# Replacements in a minibinder against a Rikenellaceae OmpH family protein

The target is an OmpH family outer membrane protein from Rikenellaceae, and its sequence may represent just one domain. The site lies along its helices, where it is met by a 63-residue minibinder with two helices of its own.

Target sequence: MKKLLKLTLAMVFVLGASSASAQKLGRVDLAAIVPNMPEYTEAVANLETYGKDLQNQLEQIQVEFNQKYADYDKNMNTYNDTVRQMKESELQQLQQRFDEFRQIAQQDMQKKEAELMEPIYEKANAAVNTVAKAGGYAVIFSTAGDQAAAAGLAYFDPAQVKDITAEVKKQLGIVDAK

Starting binder: SSSSSRSSTELQFAAALFQMRLVEFELELERAKLRGDASPELVERIARELREAFREFLRRFRR

Backbone model:
């Protein structure tokens, strides 16, 4: 009697302890969420316009370089040394101007993207936090598609690591297009 | 009698023109990736235009 009762209590304790210590794990694919946010569509349109304006300015320099290079290439055997050196200096200055503007534009574009995208990621992450808290999740892994390696994992069990992507979309008011 | 072959400076300018075309293609691809629009058709078009730009560079290099 006493041994059977101790074994029963030990088994209940082991089962209860295992159940009480079980942590709820989830995963989310932000690459499936963020592009569908209205704020993302607006940010992409703004970045597209901004990037196009920068690219047009680079193109203006390239067109001038191409025109002057074509004239240089056509007439290079007829120039005296002084004129040739002047034409070459002009081409070198255009190349320097192109390179300098490209570096500034690249930095400006990266900064603009960060400024526009940061609040979008903050909103998406807040939605993940809300869903995770409501569902009692201890951990949410960030995945890219269904690949465990994208989260730094060799493996996950889909039955125990729940995909909350759909719930996060619902939290954000996103409806998948048909 | 000296050759009238192209100098390394002239080849540098031909290479600079090609490099400017590479920058243009890189920017176009980055913008397409931003739109989620980097399809195989876009990549193939850029590859074709890049091959044509390189062929133009070689034509100037051989002169």

All structures and binding outcomes here come from computation, not from measurement. Each round makes a replacement in the current lead, the best design so far, and is judged against it.

1. What does Leu17→Asn do in the binder's first helix? Predicted affinity rises. Leucine lay against the target's Phe65, Asn66 and Tyr69; asparagine leaves Tyr69, stays on Phe65 and forms a hydrogen bond to Asn66. A small amide probably suits this partly polar spot by pairing with the target's own amide. The variant becomes the current lead.

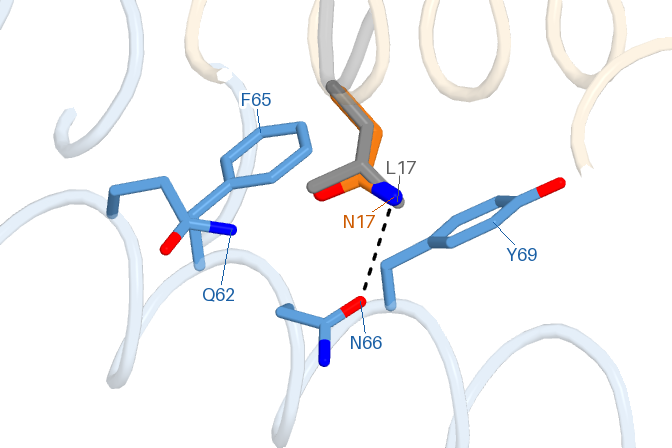
Leu17→Asn near the target's Gln62, Phe65, Asn66 and Tyr69, with the old side chain gray, the new one orange and target residues blue. In every panel, a dashed line is a polar contact in that particular model; a bond that most other predictions lack is treated as absent in the text.

2. How does Gln12→Glu, also in the first helix, fare? The score hardly moves, and the current lead stands. Glutamine had no steady partner, and glutamate only grazes the target's Gln95, so the new charge seems to have little to act on.

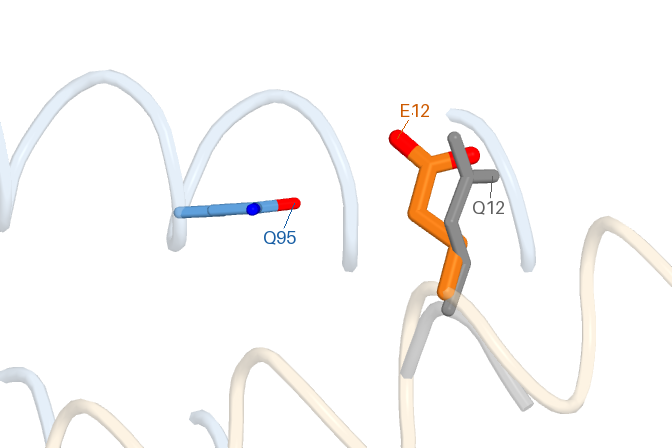
Gln12→Glu beside the target's Gln95.

3. What follows from Phe13→Tyr in the same helix? Predicted affinity falls sharply, so phenylalanine stays. It nestles among the target's Phe65, Tyr69, Tyr72, Glu88, Leu91 and Gln92, whereas tyrosine loses Tyr72 and Gln92. The added hydroxyl probably fits poorly in this largely aromatic pocket, since burying a polar group without a partner is costly.

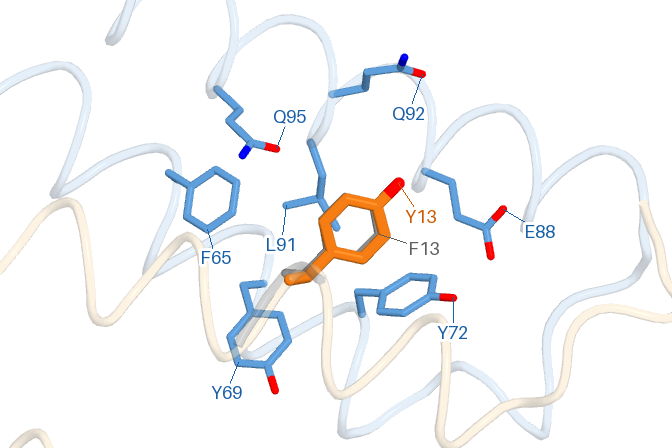
Phe13→Tyr among the target's Phe65, Tyr69, Tyr72, Glu88, Leu91, Gln92 and Gln95.

4. In the second helix, what is the effect of Arg60→Leu? It is computed to be about neutral and is not kept. Arginine rested on the target's Tyr69, while leucine only brushes Tyr69 and Asp73. That arginine contact appears to contribute little.

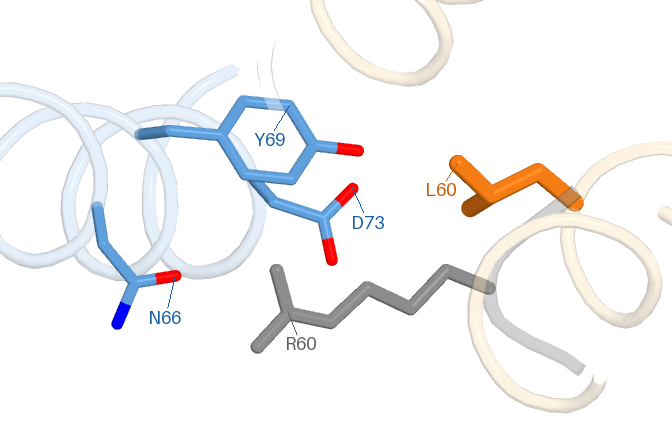
Arg60→Leu near the target's Asn66, Tyr69 and Asp73.

5. Back in the first helix, how does Arg21→Gln compare? The two designs are level by the score, and arginine remains. Contact with the target's Gln62 fades. Nearby, the binder's Glu24 reaches the target's Leu58 and the backbone of Glu59, but also comes near Glu59's like charge, so gains and losses may cancel.

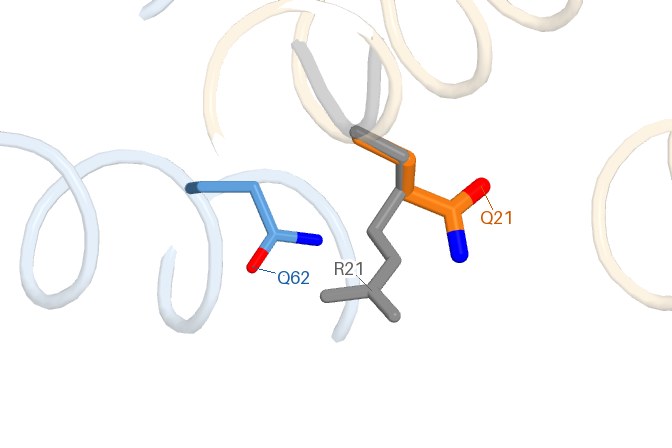
Arg21→Gln beside the target's Gln62.

6. What happens with Glu24→Leu, one turn along? The replacement is computed to be favorable and joins the current lead. Glutamate touched the target's Gln62 and made a backbone hydrogen bond with Gln55. Leucine lies across Leu58, Glu59 and Gln62, and the binder's Glu28 now makes a backbone hydrogen bond with Gln55. Covering a hydrophobic residue while removing an acid near Glu59 plausibly explains the gain.

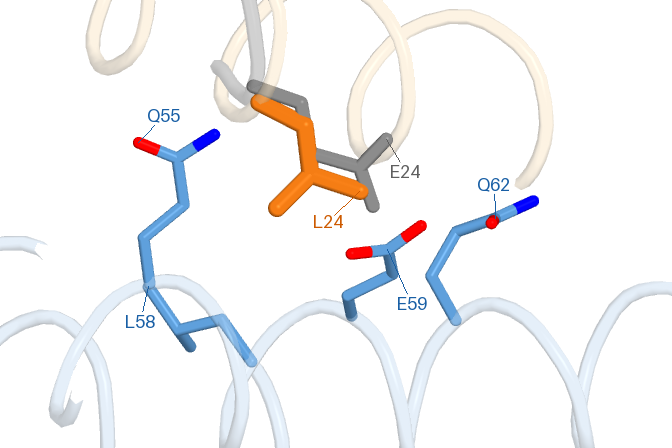
Glu24→Leu with the target's Gln55, Leu58, Glu59 and Gln62.

7. Where does Glu10→Gln, early in the first helix, leave the design? Predicted affinity is essentially unchanged, so glutamate stays. Glutamine keeps the contact with the target's Met76, trades a like-charge approach to Asp73 for a hydrogen bond, and adds a backbone hydrogen bond with Tyr69. The contacts look better and do not explain the flat result.

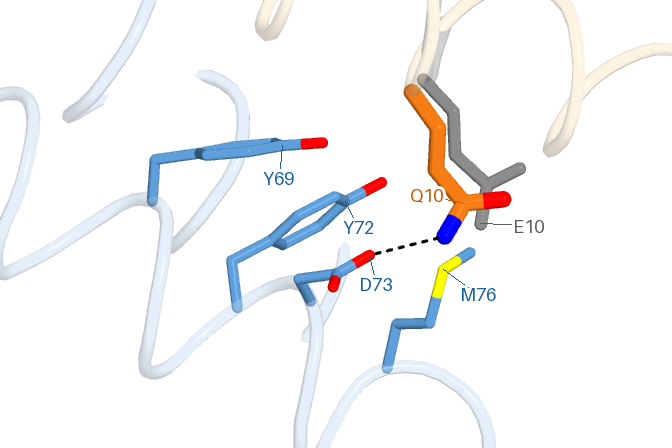
Glu10→Gln near the target's Tyr69, Tyr72, Asp73 and Met76.

8. How does the first helix respond to Leu27→Asp? The variant is inferior by the score and is dropped. Both side chains meet the target's Gln55, but with aspartate the binder's Glu28 loses its backbone hydrogen bond there to Leu24, and its Leu34 leaves the target's Val44 and Glu48. A short, charged side chain may support this stretch less well, and aspartate is also a poor helix former.

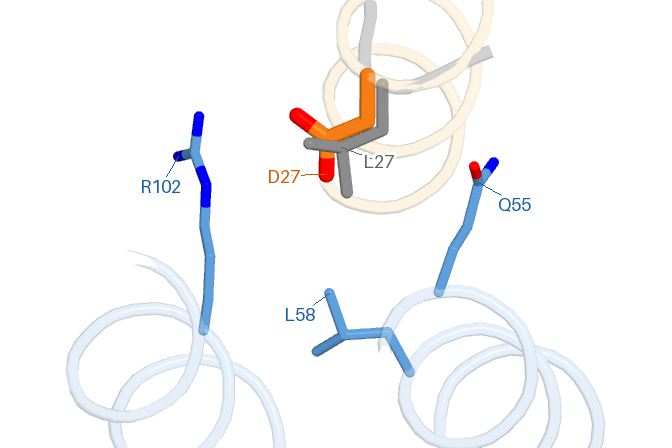
Leu27→Asp with the target's Gln55, Leu58 and Arg102.

9. And Val23→Asp, a turn earlier? Predicted affinity holds steady, and valine is retained. Aspartate preserves valine's contacts with the target's Phe98 and Arg102 and adds a salt bridge to Arg102. The cost of placing a charge beside an aromatic ring may offset that attraction.

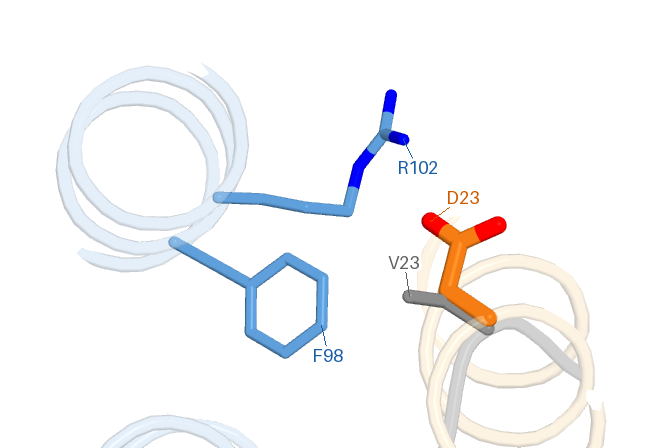
Val23→Asp against the target's Phe98 and Arg102.

10. What comes of Arg21→Lys? The score is much the same, and the current lead is unchanged. Lysine leans on the target's Gln62 as arginine did. Taken with the glutamine variant, this suggests that neither arginine's shape nor its charge matters much here.

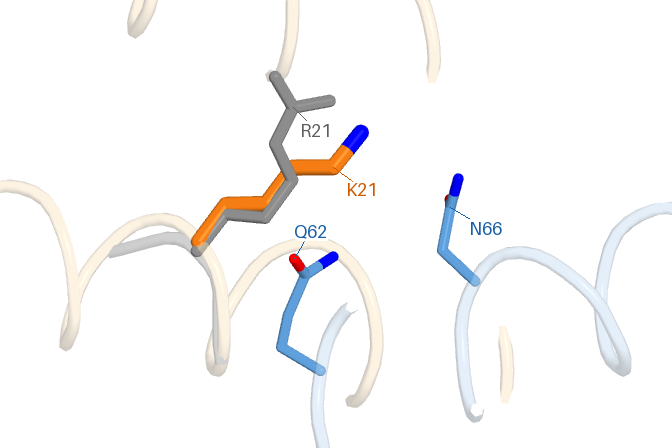
Arg21→Lys near the target's Gln62 and Asn66.

11. What does Ala14→Ile do in the first helix? The variant is superior by the score and becomes the current lead. Alanine scarcely reached the target's Tyr69, whereas isoleucine settles against it, probably burying more nonpolar surface. The binder's Arg6 also gains a salt bridge to the target's Asp73, while its Phe13 loses touch with the target's Tyr72, so the benefit may not be purely local.

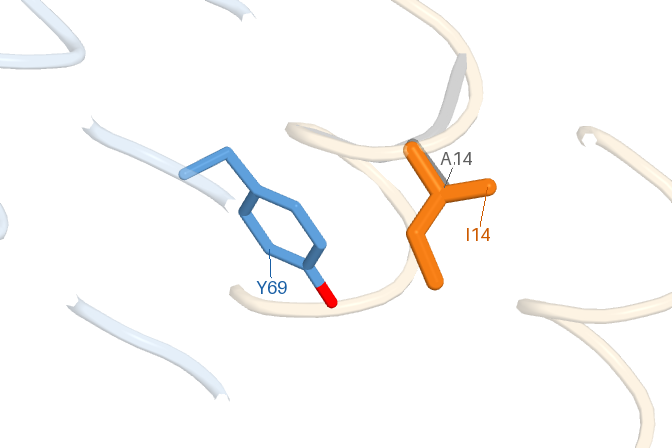
Ala14→Ile beside the target's Tyr69.

12. With Ile14 in place, how does Leu27→Asp fare? Predicted affinity falls again, and leucine stays. This time aspartate only skims the target's Gln55. The binder's Glu28 again gives up its backbone hydrogen bond with Gln55, and its Leu34 slips off the target's Glu48, consistent with a disturbance along this part of the helix.

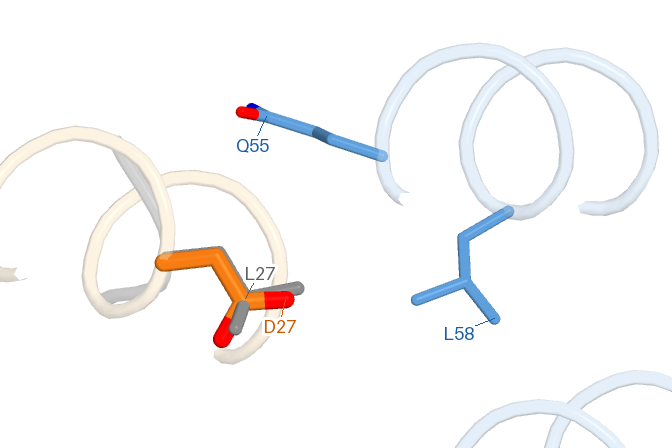
Leu27→Asp with the target's Gln55 and Leu58.

13. What is the result of Arg55→Glu in the binder's second helix? The charge reversal is computed to be roughly neutral and is not adopted. Neither side chain has a steady contact with the target, which likely explains the indifference.

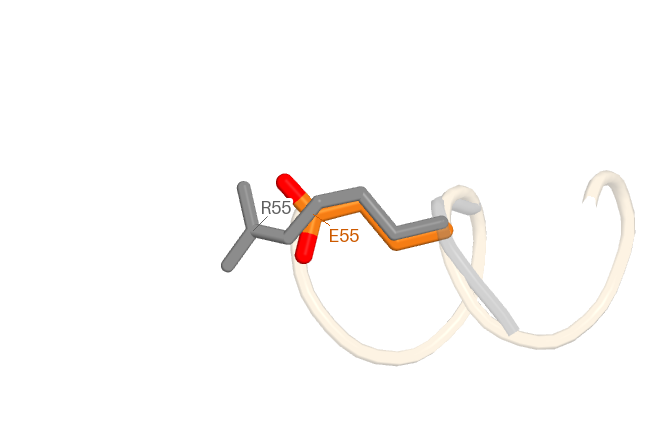
Arg55→Glu, with no target residue near enough to be drawn.

14. How does Val23→Asp do in the design carrying Ile14? The score shows no real difference, so valine remains. Aspartate again touches the target's Phe98 and pairs with Arg102, but it also nears the like-charged Asp99, and the binder's Glu26 loses its own salt bridge to Arg102. One ion pair seems simply to substitute for another.

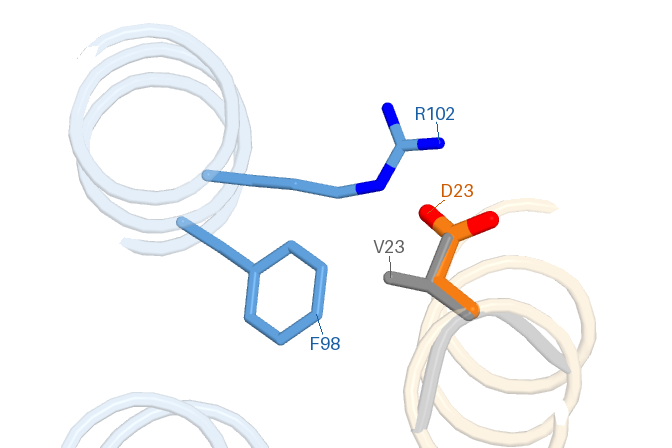
Val23→Asp next to the target's Phe98 and Arg102.

15. In the loop before the first helix, what does Arg6→Leu bring? It is computed to be unfavorable and is discarded. Arginine formed a salt bridge with the target's Asp73, while leucine finds no steady partner. With no other contact changing, the lost ion pair is the likely cause.

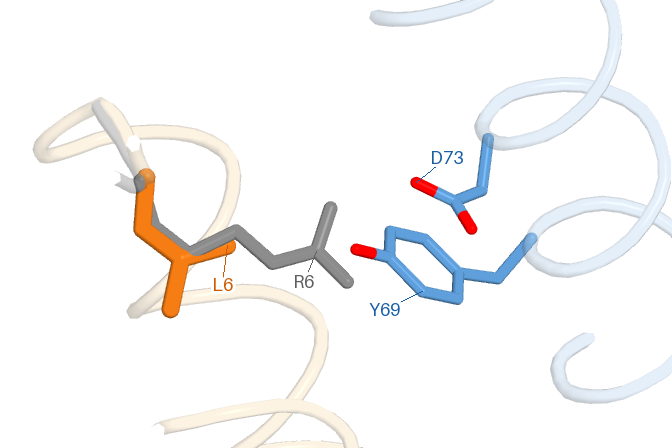
Arg6→Leu near the target's Tyr69 and Asp73.

16. What does Phe13→Tyr do with isoleucine as its neighbor? Predicted affinity falls, though less steeply than before, and phenylalanine is kept. Tyrosine stays on the target's Phe65 and Tyr69 and gains a hydrogen bond to Asn66, but abandons Glu88, Leu91 and Gln92. The hydroxyl apparently finds a partner at the expense of the ring's fit in the pocket.

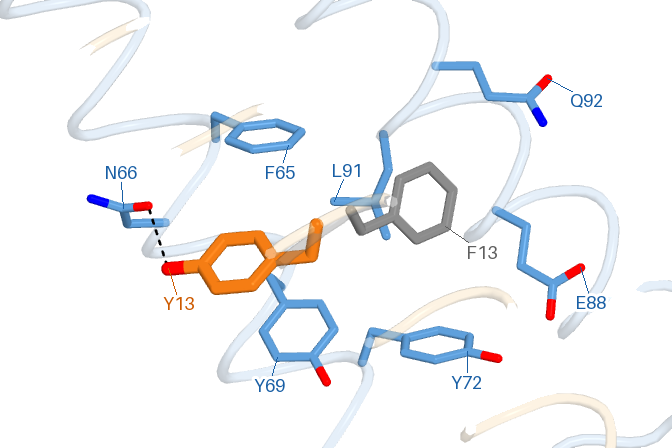
Phe13→Tyr among the target's Phe65, Asn66, Tyr69, Tyr72, Glu88, Leu91 and Gln92.

17. How does Arg31→Lys, late in the first helix, compare? Lysine is inferior by the score and is not carried forward. Arginine lay along the target's Glu48 and Lys52, with a salt bridge to Glu48 and a hydrogen bond to Gln55; lysine makes only faint contact with Glu48 and Gln55. Charge alone seems insufficient, probably because arginine's broad guanidinium group can engage several partners at once.

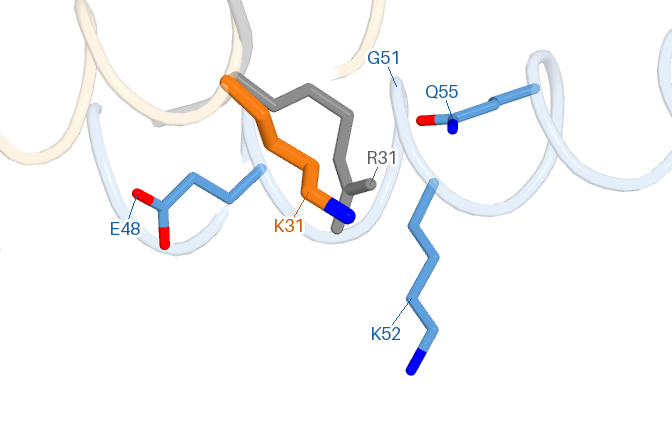
Arg31→Lys with the target's Glu48, Gly51, Lys52 and Gln55.

18. What about Leu34→Val, a turn further on? Predicted affinity stays about where it was, and leucine remains. Leucine covered the target's Val44, Leu47 and Glu48, while the shorter valine just reaches Val44 and Leu47. Close packing at this end of the site appears to matter little.

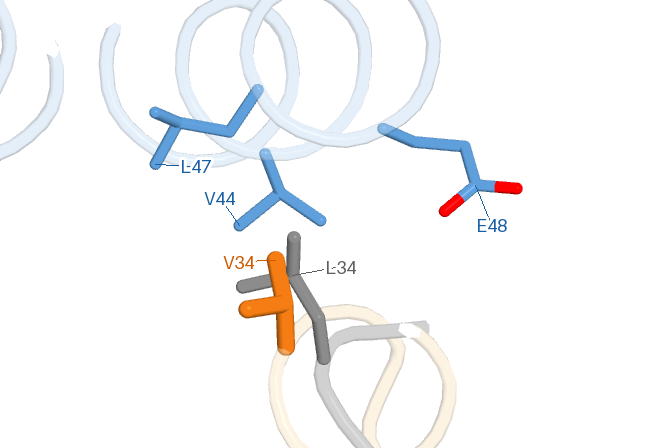
Leu34→Val near the target's Val44, Leu47 and Glu48.

The best design overall carries Ala14→Ile + Leu17→Asn + Glu24→Leu. It is far superior to the starting binder by the score, and its interface is predicted with confidence.

Final binder: SSSSSRSSTELQFIAANFQMRLVLFELELERAKLRGDASPELVERIARELREAFREFLRRFRR

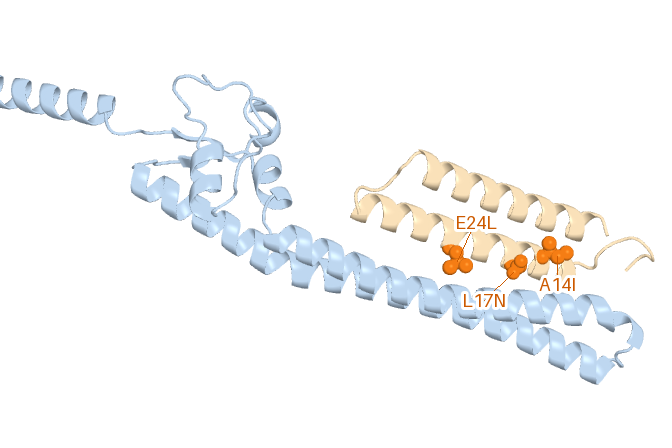
The final complex, with the target pale blue, the binder pale orange and the side chains that differ from the start shown as orange spheres.

The predictions favor a binder that lays one long helix along the site, with phenylalanine at position 13 in the pocket formed by the target's Phe65, Tyr69 and Leu91. They also favor larger nonpolar side chains at 14, against the target's Tyr69, and at 24, over its Leu58, with leucine retained at 27 beside its Gln55. The binder's Ala16 and Met20 also sit in the modelled interface, but neither was varied.

The favored polar groups are asparagine at 17, hydrogen bonded to the target's Asn66, and arginines at 6 and 31, paired with its Asp73 and Glu48. Binder positions 10, 12, 21, 23, 34, 55 and 60 tolerate the replacements tried without a predicted gain, even where a new hydrogen bond or salt bridge appears. The predictions weigh against tyrosine at 13, aspartate at 27, leucine at 6 and lysine at 31.